The binder, an antibody Fv, covers a surface of helices and loops on a GCN5 family acetyltransferase from Actinomycetes, where arginines and lysines lie among hydrophobic side chains.

Target: MLTVVPVDQASWADLQAIFGDRGDPARCRCQYFKDTPAEWRSGTAEERAERLRAQTADHATGLVAYLGGEPAGWCAVEPRTAYRRLLTSRLVWAGRDEDKADDGVWAVTCFVTRKGFRRQGVSTALAKAAGEFARERGARAVEGYPLVVEPGQKLAWPGELFVGTTGIFADAGFTEVSRPTARRVVMRLTC

Starting binder: VH: EVKLDETGGGLVQPGRPMKLSCVASGFDFRDTYMNWVRQSPEKGLEWVAQIGDPWYDSETYYSDSVKGRFTISRDDSKSSVYLQMNNLRVEDMGIYYCTGILSDDLYWGQGTSVTVSS VL: DVVMTQTPLSLPVSLGDQASISCRSSQSIEDFFFDSGLRWYLQKPGQSPKVLIYKVSNRASGVPDRFSGSGSGTDFTLKISRVEAEDLGVYFCSQQYDYPITFGGGTKLEIK

Folding the sequences together gives this model.
């Protein structure tokens, strides 16, 4: 019933249904991690939508989940080097001695679960499929940067959930490799 | 021009209810998180409640000092946010501001005064 | 709760002086990518607060470049390079890193 495919096997119309035409997912289109802070400030929601369309038409930059034949969710998964915001974030790298140019390490940076399809395992299925997808394409490891969220804990900023939670990544087989802050960690799956 | 116009304040006796309203204009209200923040000489600025936009199912959050007594709500067709205040206490007295976040901007209304006195 | 402590409580200045206001949080409010919503506000007499700085260091629309914000972790600073008469009022900081959203106690900027 729940299936996950690379985005080049999904329609743009289905992807648009997941992101919607209003709110944070429509304004961001998972472009945040591909922008520097200056680029983010100067960009528009319309430009970000056009960039997402061009990116997904060029190659499979993410995965689409279907539940009962309906488009239900998305996650962005590419080599870590595709996400410029990761490369410039001091805290992602704190205490780590890694090559930021290593294309063999991939990242899952952004989850969008369509309104009406939440709390049905969509994000966990996407995180599991992202590990498999990256492995099939030669990745040695996949990372996520989730929030530490206890069950029932309220968030100060609802958009914080787009990066996923530690529970989602743990259920997908990722393990913590760095905890630079109390609320956010680096989790990794070795392929 | 962005405007947030609060109404509904005034004098009320302890234990009684009061409802505040805020009408927004000049921005896409349906995409905006809305808050109530109050200000008193004793406690300064104090966040009271938040309501998310419809994509977040208009989810609500409350400070512990008002939880169970106050209810935030919104009517997107009227670009309005409300604060229903039940069982008011003297410590709830202050100026109540409606605030909204649009992209990186945070807007404040002019405030409406709530006086709780017997 | 994250407690925001501002110093000084009152800051008398002459016009043209540099002013510096400190805001300290009781725990780190630094995040990976999503600046914690550390904001600075100015409240002029008889008015509501207005945002000056968001995300630690970004000036809000229409705010002059004599205002700058900096800091990380627990320590944040608002600087005014040359104080003007329209800068008088009470300055607040706030954090939106964790619930409840909390504000500093304020710093009154006043002319000697």
């Amino acid at each position: 019933m729940l299936t996950v495919v690379p985005v080049d096997q999904a329609s743009w119309a289905d992807l648009q249904a997941i992101f919607g035409d209003r709110g944070d997912p429509a304004r961001c289109r998972c472009q945040y991690f591909k922008d520097t802070p200056a680029e983010w400030r100067s960009g528009t929601a319309e430009e970000r939508a056009e960039r997402l369309r061009a990116q997904t038409a060029d190659h499979a930059t993410g995965l689409v989940a279907y539940l009962g034949g309906e488009p239900a969710g998305w996650c962005a998964v590419e080599p870590r080097t595709a996400y410029r915001r990761l490369l410039t974030s001091r805290l992602v790298w704190a205490g780590r001695d890694e090559d930021k140019a290593d294309d063999g390490v991939w990242a899952v940076t952004c989850f969008v679960t369509r309104k009406g399809f939440r709390r049905q395992g969509v994000s966990t299925a996407l995180a599991k499929a992202a590990g498999e997808f990256a492995r099939e394409r030669g990745a040695r490891a996949v990372e996520g940067y989730p929030l530490v969220v206890e069950p029932g804990q309220k968030l100060a900023w609802p958009g914080e959930l787009f990066v996923g939670t530690t529970g989602i990544f743990a259920d997908a087989g990722f393990t913590e490799v760095s905890r630079p802050t109390a609320r956010r960690v680096v989790m990794r799956l070795t392929c | 021009e962005v405007k947030l116009d609060e109404t509904g304040g005034g004098l009320v006796q302890p234990g009684r209810p009061m409802k505040l309203s805020c009408v927004a204009s000049g921005f896409d209200f349906r995409d905006t998180y809305m808050n109530w923040v109050r200000q008193s000489p004793e406690k300064g600025l104090e966040w009271v409640a938040q309501i998310g936009d419809p994509w977040y199912d208009s989810e609500t959050y409350y400070s512990d000092s008002v939880k169970g007594r106050f209810t935030i709500s919104r009517d997107d067709s009227k670009s309005s946010v409300y604060l229903q205040m039940n069982n008011l206490r003297v410590e709830d007295m202050g100026i109540y501001y409606c605030t909204g976040i649009l992209s990186d901007d945070l807007y404040w209304g002019q405030g409406t005064s709530v006086t709780v006195s017997s | 709760d994250v407690v925001m402590t501002q110093t000084p409580l009152s800051l008398p200045v002459s016009l043209g002086d540099q002013a510096s206001i400190s805001c300290r949080s009781s725990q780190s409010i630094e995040d990976f990518f999503f600046d914690s919503g550390l904001r600075w506000y100015l409240q002029k007499p008889g008015q509501s607060p207005k945002v000056l700085i968001y995300k630690v260091s970004n000036r809000a629309s229409g705010v002059p470049d004599r205002f700058s914000g900096s800091g990380s972790g627990t320590d944040f600073t608002l600087k005014i390079s040359r104080v003007e008469a329209e800068d008088l009022g009470v300055y607040f900081c706030s954090q939106q890193y964790d619930y409840p959203i909390t504000f500093g106690g304020g710093t009154k900027l006043e002319i000697k």

Nothing here has been made or assayed, so all structures and outcomes are predictions. Binder residues are marked VH or VL and numbered sequentially along each chain; unmarked residues are the target's. Each variant is built on, and compared with, the incumbent, the best design so far.

What do VH Arg30Gln, Asp31Gln and Asp57Trp do together? VH Arg30 lies against Arg22, VH Asp31 forms salt bridges with Arg22 and Arg27, and VH Asp57 pairs with Arg118. The variant ranks far lower and cannot be placed reliably. Removing acids that face arginines probably outweighs relieving the repulsion at Arg22.

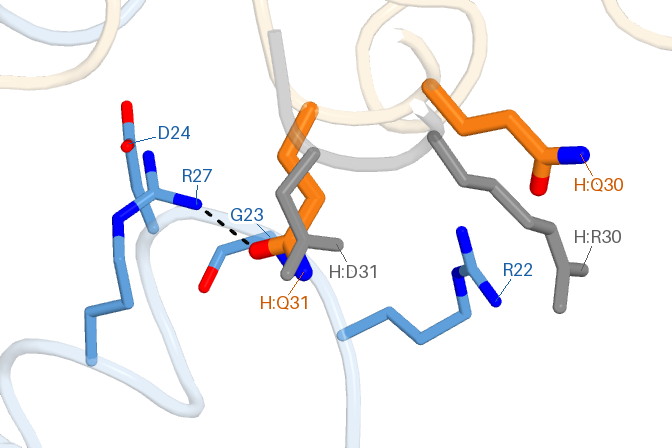
VH Asp31Gln and Arg30Gln near Arg22 and Arg27, with old side chains gray, new ones orange and target residues blue. Here and below, any dashes link polar atoms that lie close in one sampled model; the description keeps to bonds found in a majority of the models.

How does VL Glu30Phe fare alone? The glutamate, in CDR-L1, pairs with Arg90 and touches Leu91. The predicted loss is large, and the binding geometry becomes uncertain. A ring might suit the leucine, but presumably cannot replace the charge pairing.

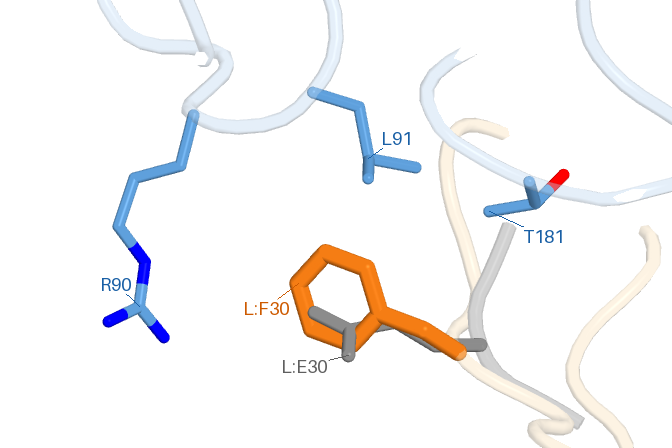
VL Glu30Phe near Arg90, Leu91 and Thr181.

What follows from VH Asp28Tyr, Arg30Lys and Tyr56Gly? The first two positions meet Arg22, while VH Tyr56 hydrogen-bonds to Asp24 and the Gly159 backbone and covers Pro158. This variant scores far below the incumbent. VH Tyr28 trades a salt bridge for a hydrogen bond, VH Lys30 loses contact, and VH Gly56 only grazes Arg118. The missing ring is a likely cost.

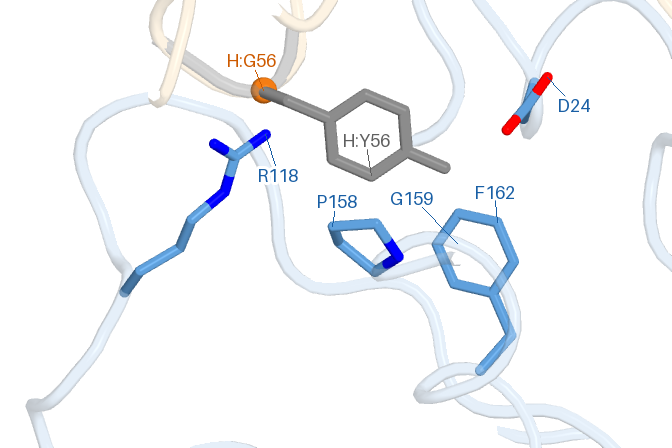
VH Tyr56Gly near Asp24, Pro158 and Gly159.

What about VH Asp28Thr and Leu102Pro with VL Tyr99Ile? The old residues respectively pair with Arg22, brush Arg27 and lie along Lys154 to Ala156 from CDR-L3. The combination is computed to be unfavorable. VL Ile99 gains a backbone hydrogen bond to Lys154, but Arg22 loses its salt bridges to VH positions 28 and 31, which may matter more.

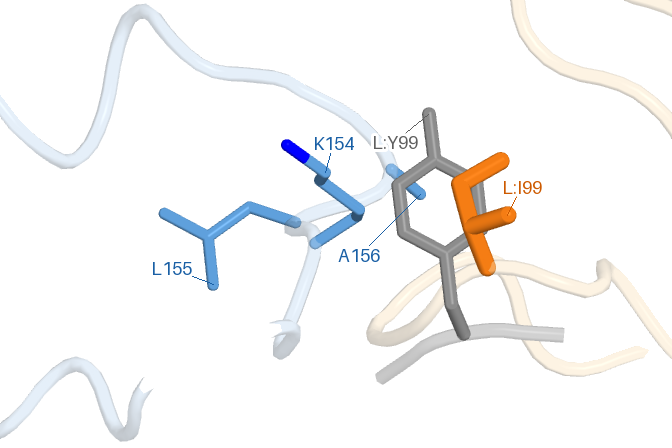
VL Tyr99Ile beside Lys154, Leu155 and Ala156.

Where do VH Tyr33Phe, VH Trp55Tyr and VL Asp31Asn lead? VH Tyr33 bonds to Asp24 and touches Trp157 and Pro158; VH Trp55 covers Pro25, Arg118 and Phe162; VL Asp31 pairs with Arg184 but sits near Glu160. The variant ranks higher and becomes the incumbent. The new rings retain Pro158, Pro25 and Phe162, and VL Asn31 hydrogen-bonds to Glu160. Relieving acid-to-acid repulsion plausibly helps, though no change is isolated.

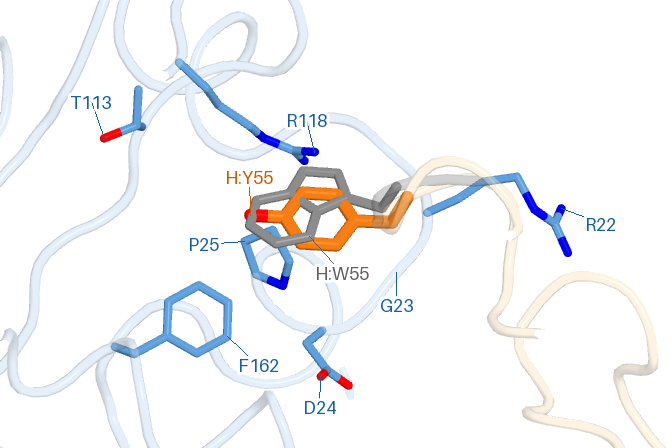
VH Trp55Tyr near Gly23, Pro25, Arg118 and Phe162.

What comes of VL Ala60Glu, Asp98Tyr and Tyr99Leu? VL Ala60 has no lasting contact, VL Asp98 now pairs with Arg183, and VL Tyr99 lines Lys154 to Ala156. The set is predicted to improve binding and is carried forward. VL Tyr98 spreads over Gln153, Leu155 and Arg183, hydrogen-bonding to the last, while VL Leu99 bonds backbone to backbone with Lys154. VL Glu60 stays clear, so a closer fit along this loop seems the likelier cause.

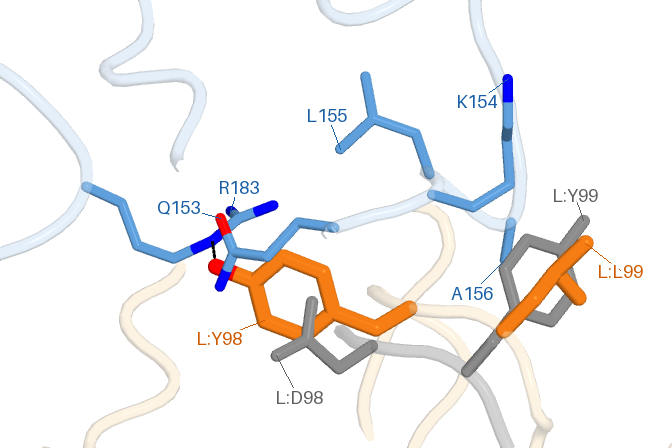
VL Asp98Tyr and Tyr99Leu along Gln153 to Ala156 and Arg183.

How do VH Leu102Ser, VL Tyr98Phe and VL Leu99Phe compare? VH Leu102 rests against Arg27, and the VL pair holds the loop just described. The result is a predicted loss. Both phenylalanines stay against the loop, but the hydrogen bond to Arg183 and the contact with Arg27 disappear, and either could contribute.

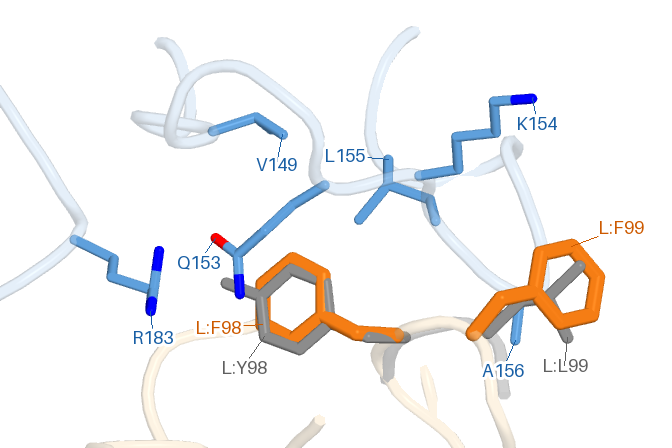
VL Tyr98Phe and Leu99Phe near Gln153, Lys154, Leu155 and Arg183.

What happens with VH Gly52Tyr, VH Ser103Gly and VL Gly37Tyr? None of the old residues consistently reaches the target. The variant ranks about level, so the incumbent stays. VH Tyr52 meets Pro158 and VL Tyr37 bonds to Glu160, but contacts lost with Ala156, Leu91 and Tyr32 may cancel these additions.

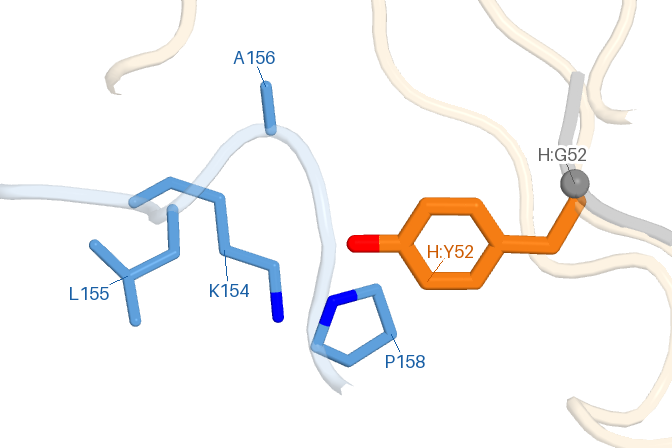
VH Gly52Tyr near Lys154 and Pro158.

And VH Gly52Glu by itself? This CDR-H2 glycine offers the target no side chain. The change is computed to be favorable and joins the incumbent. The glutamate touches Pro158, as tyrosine did, but also forms a salt bridge with Lys154, probably the useful difference. VL Tyr98 meanwhile gives up its hydrogen bond to Arg183.

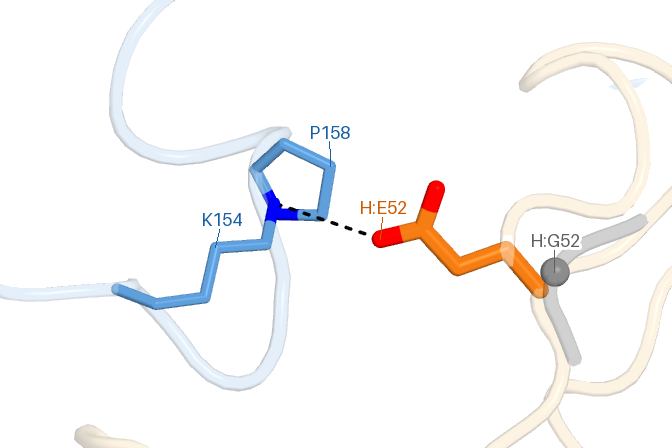
VH Gly52Glu with Lys154 and Pro158.

What is the effect of VH Leu102Asp, VL Asn31Glu and VL Tyr97Pro? VH Leu102 skims Arg27, VL Asn31 now hydrogen-bonds to Thr181, Arg183 and Arg184, and VL Tyr97 bonds to Ala156 through its backbone. The variant ranks lower. The proline preserves that bond, but neither new acid finds a partner, and VL Glu30 parts from Arg90. Disruption of CDR-L1 is a reasonable suspect.

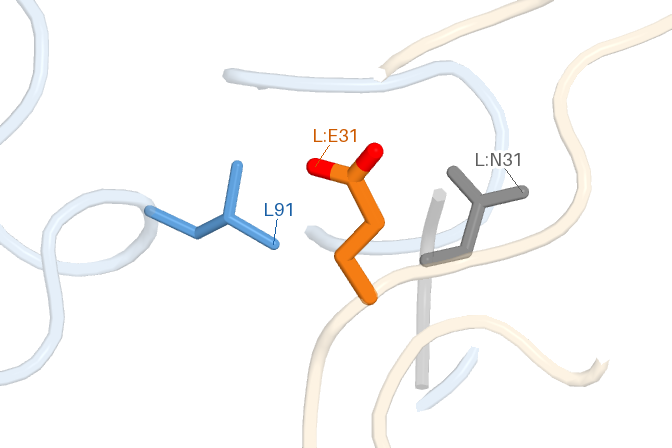
VL Asn31Glu near Leu91, with the old binder laid onto the new pose.

How does the model judge VH Asp31Gly, VL Glu30Asp and VL Ile101Met? VH Asp31 pairs with Arg22 and Arg27, VL Glu30 pairs with Arg90, and VL Ile101 has no stable contact. They are predicted to impair binding. VL Asp30 keeps its salt bridge and VL Met101 reaches Ala156, but VH Gly31 manages only a backbone bond to Arg27, suggesting its acid is missed.

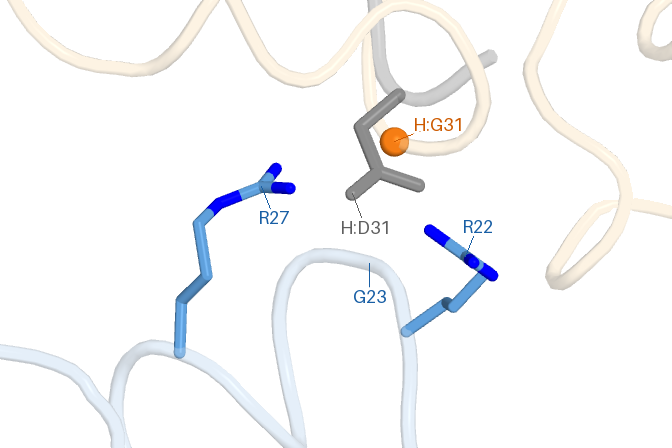
VH Asp31Gly near Arg22, Gly23 and Arg27.

What results from VH Phe33Leu, VL Tyr97Leu and VL Leu99Phe? VH Phe33 lies against Trp157 and Pro158, while the VL residues make backbone bonds to Ala156 and Lys154. The predicted loss is large. VL Leu97 keeps its bond, but VH Leu33 hardly reaches Trp157, and Lys154 loses both its backbone bond and its salt bridge to VH Glu52. The hold on this loop appears to loosen.

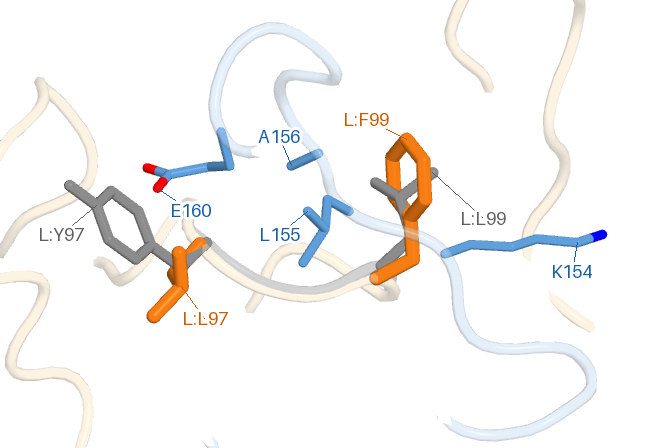
VL Leu99Phe and Tyr97Leu near Lys154, Ala156 and Glu160.

Where do VH Tyr55Trp, VL Glu60Asp and VL Gln96His land? VH Tyr55 covers Gly23, Pro25 and Phe162, VL Glu60 is out of contact, and VL Gln96 brushes Ala156. The variant scores about even and is not adopted. The tryptophan adds contact with Lys115 and Arg118, while VH Pro54 loses its backbone bond to Lys115. Either ring seems acceptable.

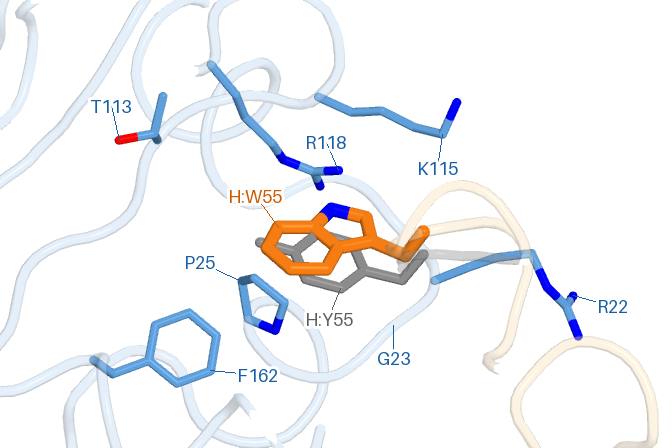
VH Tyr55Trp near Pro25, Lys115, Arg118 and Phe162.

What about VH Phe33Gly, Tyr56Asp and Asp57Glu? Both rings touch Pro158, VH Tyr56 bonds to Asp24, and VH Asp57 pairs with Lys115 and Arg118. The variant ranks far lower, with no trustworthy placement. Stripping both rings and putting an acid beside Asp24 probably costs more than lengthening VH Asp57.

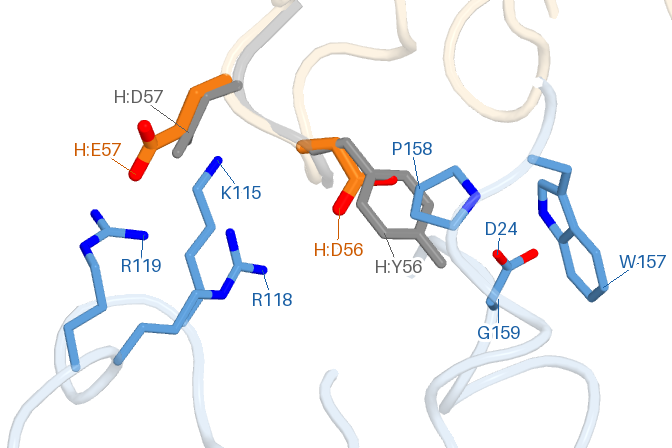
VH Tyr56Asp and Asp57Glu near Asp24, Arg118 and Pro158, with the variant laid onto the earlier design's pose.

How do VH Asp28Thr, VH Tyr55Arg and VL Tyr98Trp fare? The old residues engage Arg22, the Pro25 and Phe162 patch, and Gln153 and Leu155, respectively. They are computed to be strongly unfavorable, and the pose is uncertain. Losing an acid while adding an arginine near Lys115 and Arg118 plausibly clashes with this basic surface.

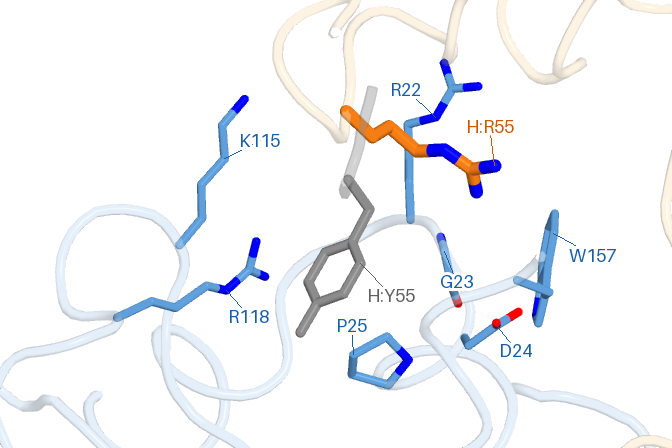
VH Tyr55Arg near Pro25, Lys115 and Arg118.

What do VH Arg30Tyr, VH Leu102Tyr and VL Tyr98Arg bring? VH Arg30 abuts Arg22, VH Leu102 grazes Arg27, and VL Tyr98 covers Gln153 and Leu155. The variant scores far below the incumbent. The new tyrosines settle against Arg22 and Arg27, but VL Arg98 leaves Leu155 and sits near Arg183, from which VL Asn31 detaches. Charge repulsion may be responsible.

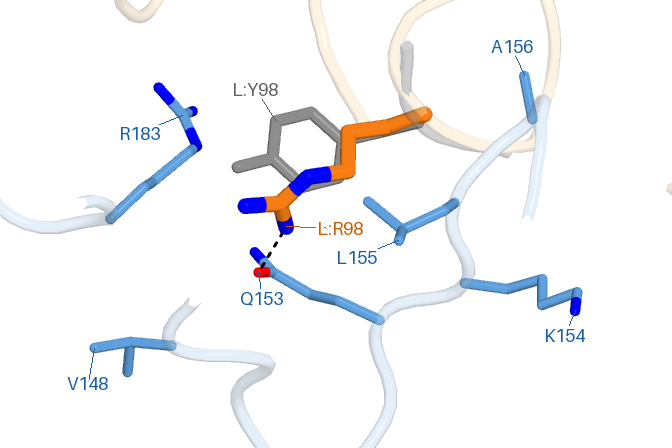
VL Tyr98Arg near Gln153, Leu155 and Arg183.

The best design is the one completed by VH Gly52Glu, and it ranks far higher than the start, with a confidently modelled interface. It also carries VH Tyr33Phe and Trp55Tyr and VL Asp31Asn, Ala60Glu, Asp98Tyr and Tyr99Leu.

Final binder: VH: EVKLDETGGGLVQPGRPMKLSCVASGFDFRDTFMNWVRQSPEKGLEWVAQIEDPYYDSETYYSDSVKGRFTISRDDSKSSVYLQMNNLRVEDMGIYYCTGILSDDLYWGQGTSVTVSS VL: DVVMTQTPLSLPVSLGDQASISCRSSQSIENFFFDSGLRWYLQKPGQSPKVLIYKVSNRESGVPDRFSGSGSGTDFTLKISRVEAEDLGVYFCSQQYYLPITFGGGTKLEIK

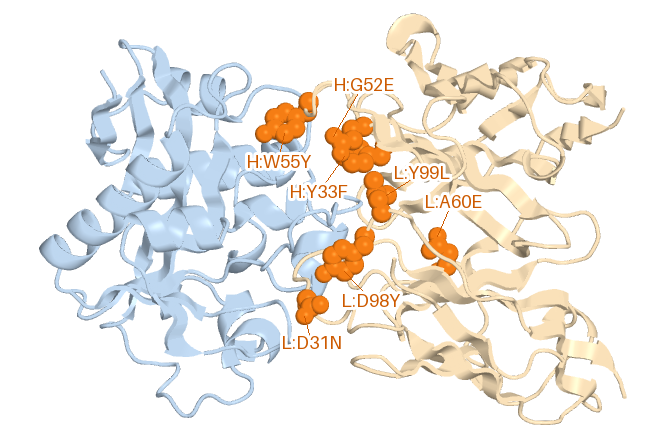
The final complex, with the target pale blue, the binder pale orange and side chains that differ from the start as orange spheres.

The predictions favor acids facing the target's basic residues: VH 28 and 31 at Arg22 and Arg27, VH 52 at Lys154, VH 57 at Lys115 and Arg118, and VL 30 at Arg90. Only VH 52 and VL 30 are varied alone, so the other preferences are less certain.

They also favor aromatic rings at VH 33, 55 and 56 around Pro25, Trp157, Pro158 and Phe162, a neutral amide at VL 31, and VL Tyr98 and Leu99 along Gln153 to Ala156. VL Phe32, Phe33 and Phe34 supply broad hydrophobic contact but are never varied. What to avoid, by these predictions, is removing the paired acids, shrinking the VH rings, putting an acid at VL 31 or VH 56, or placing arginine at VH 55 or VL 98, beside the target's own positive charges.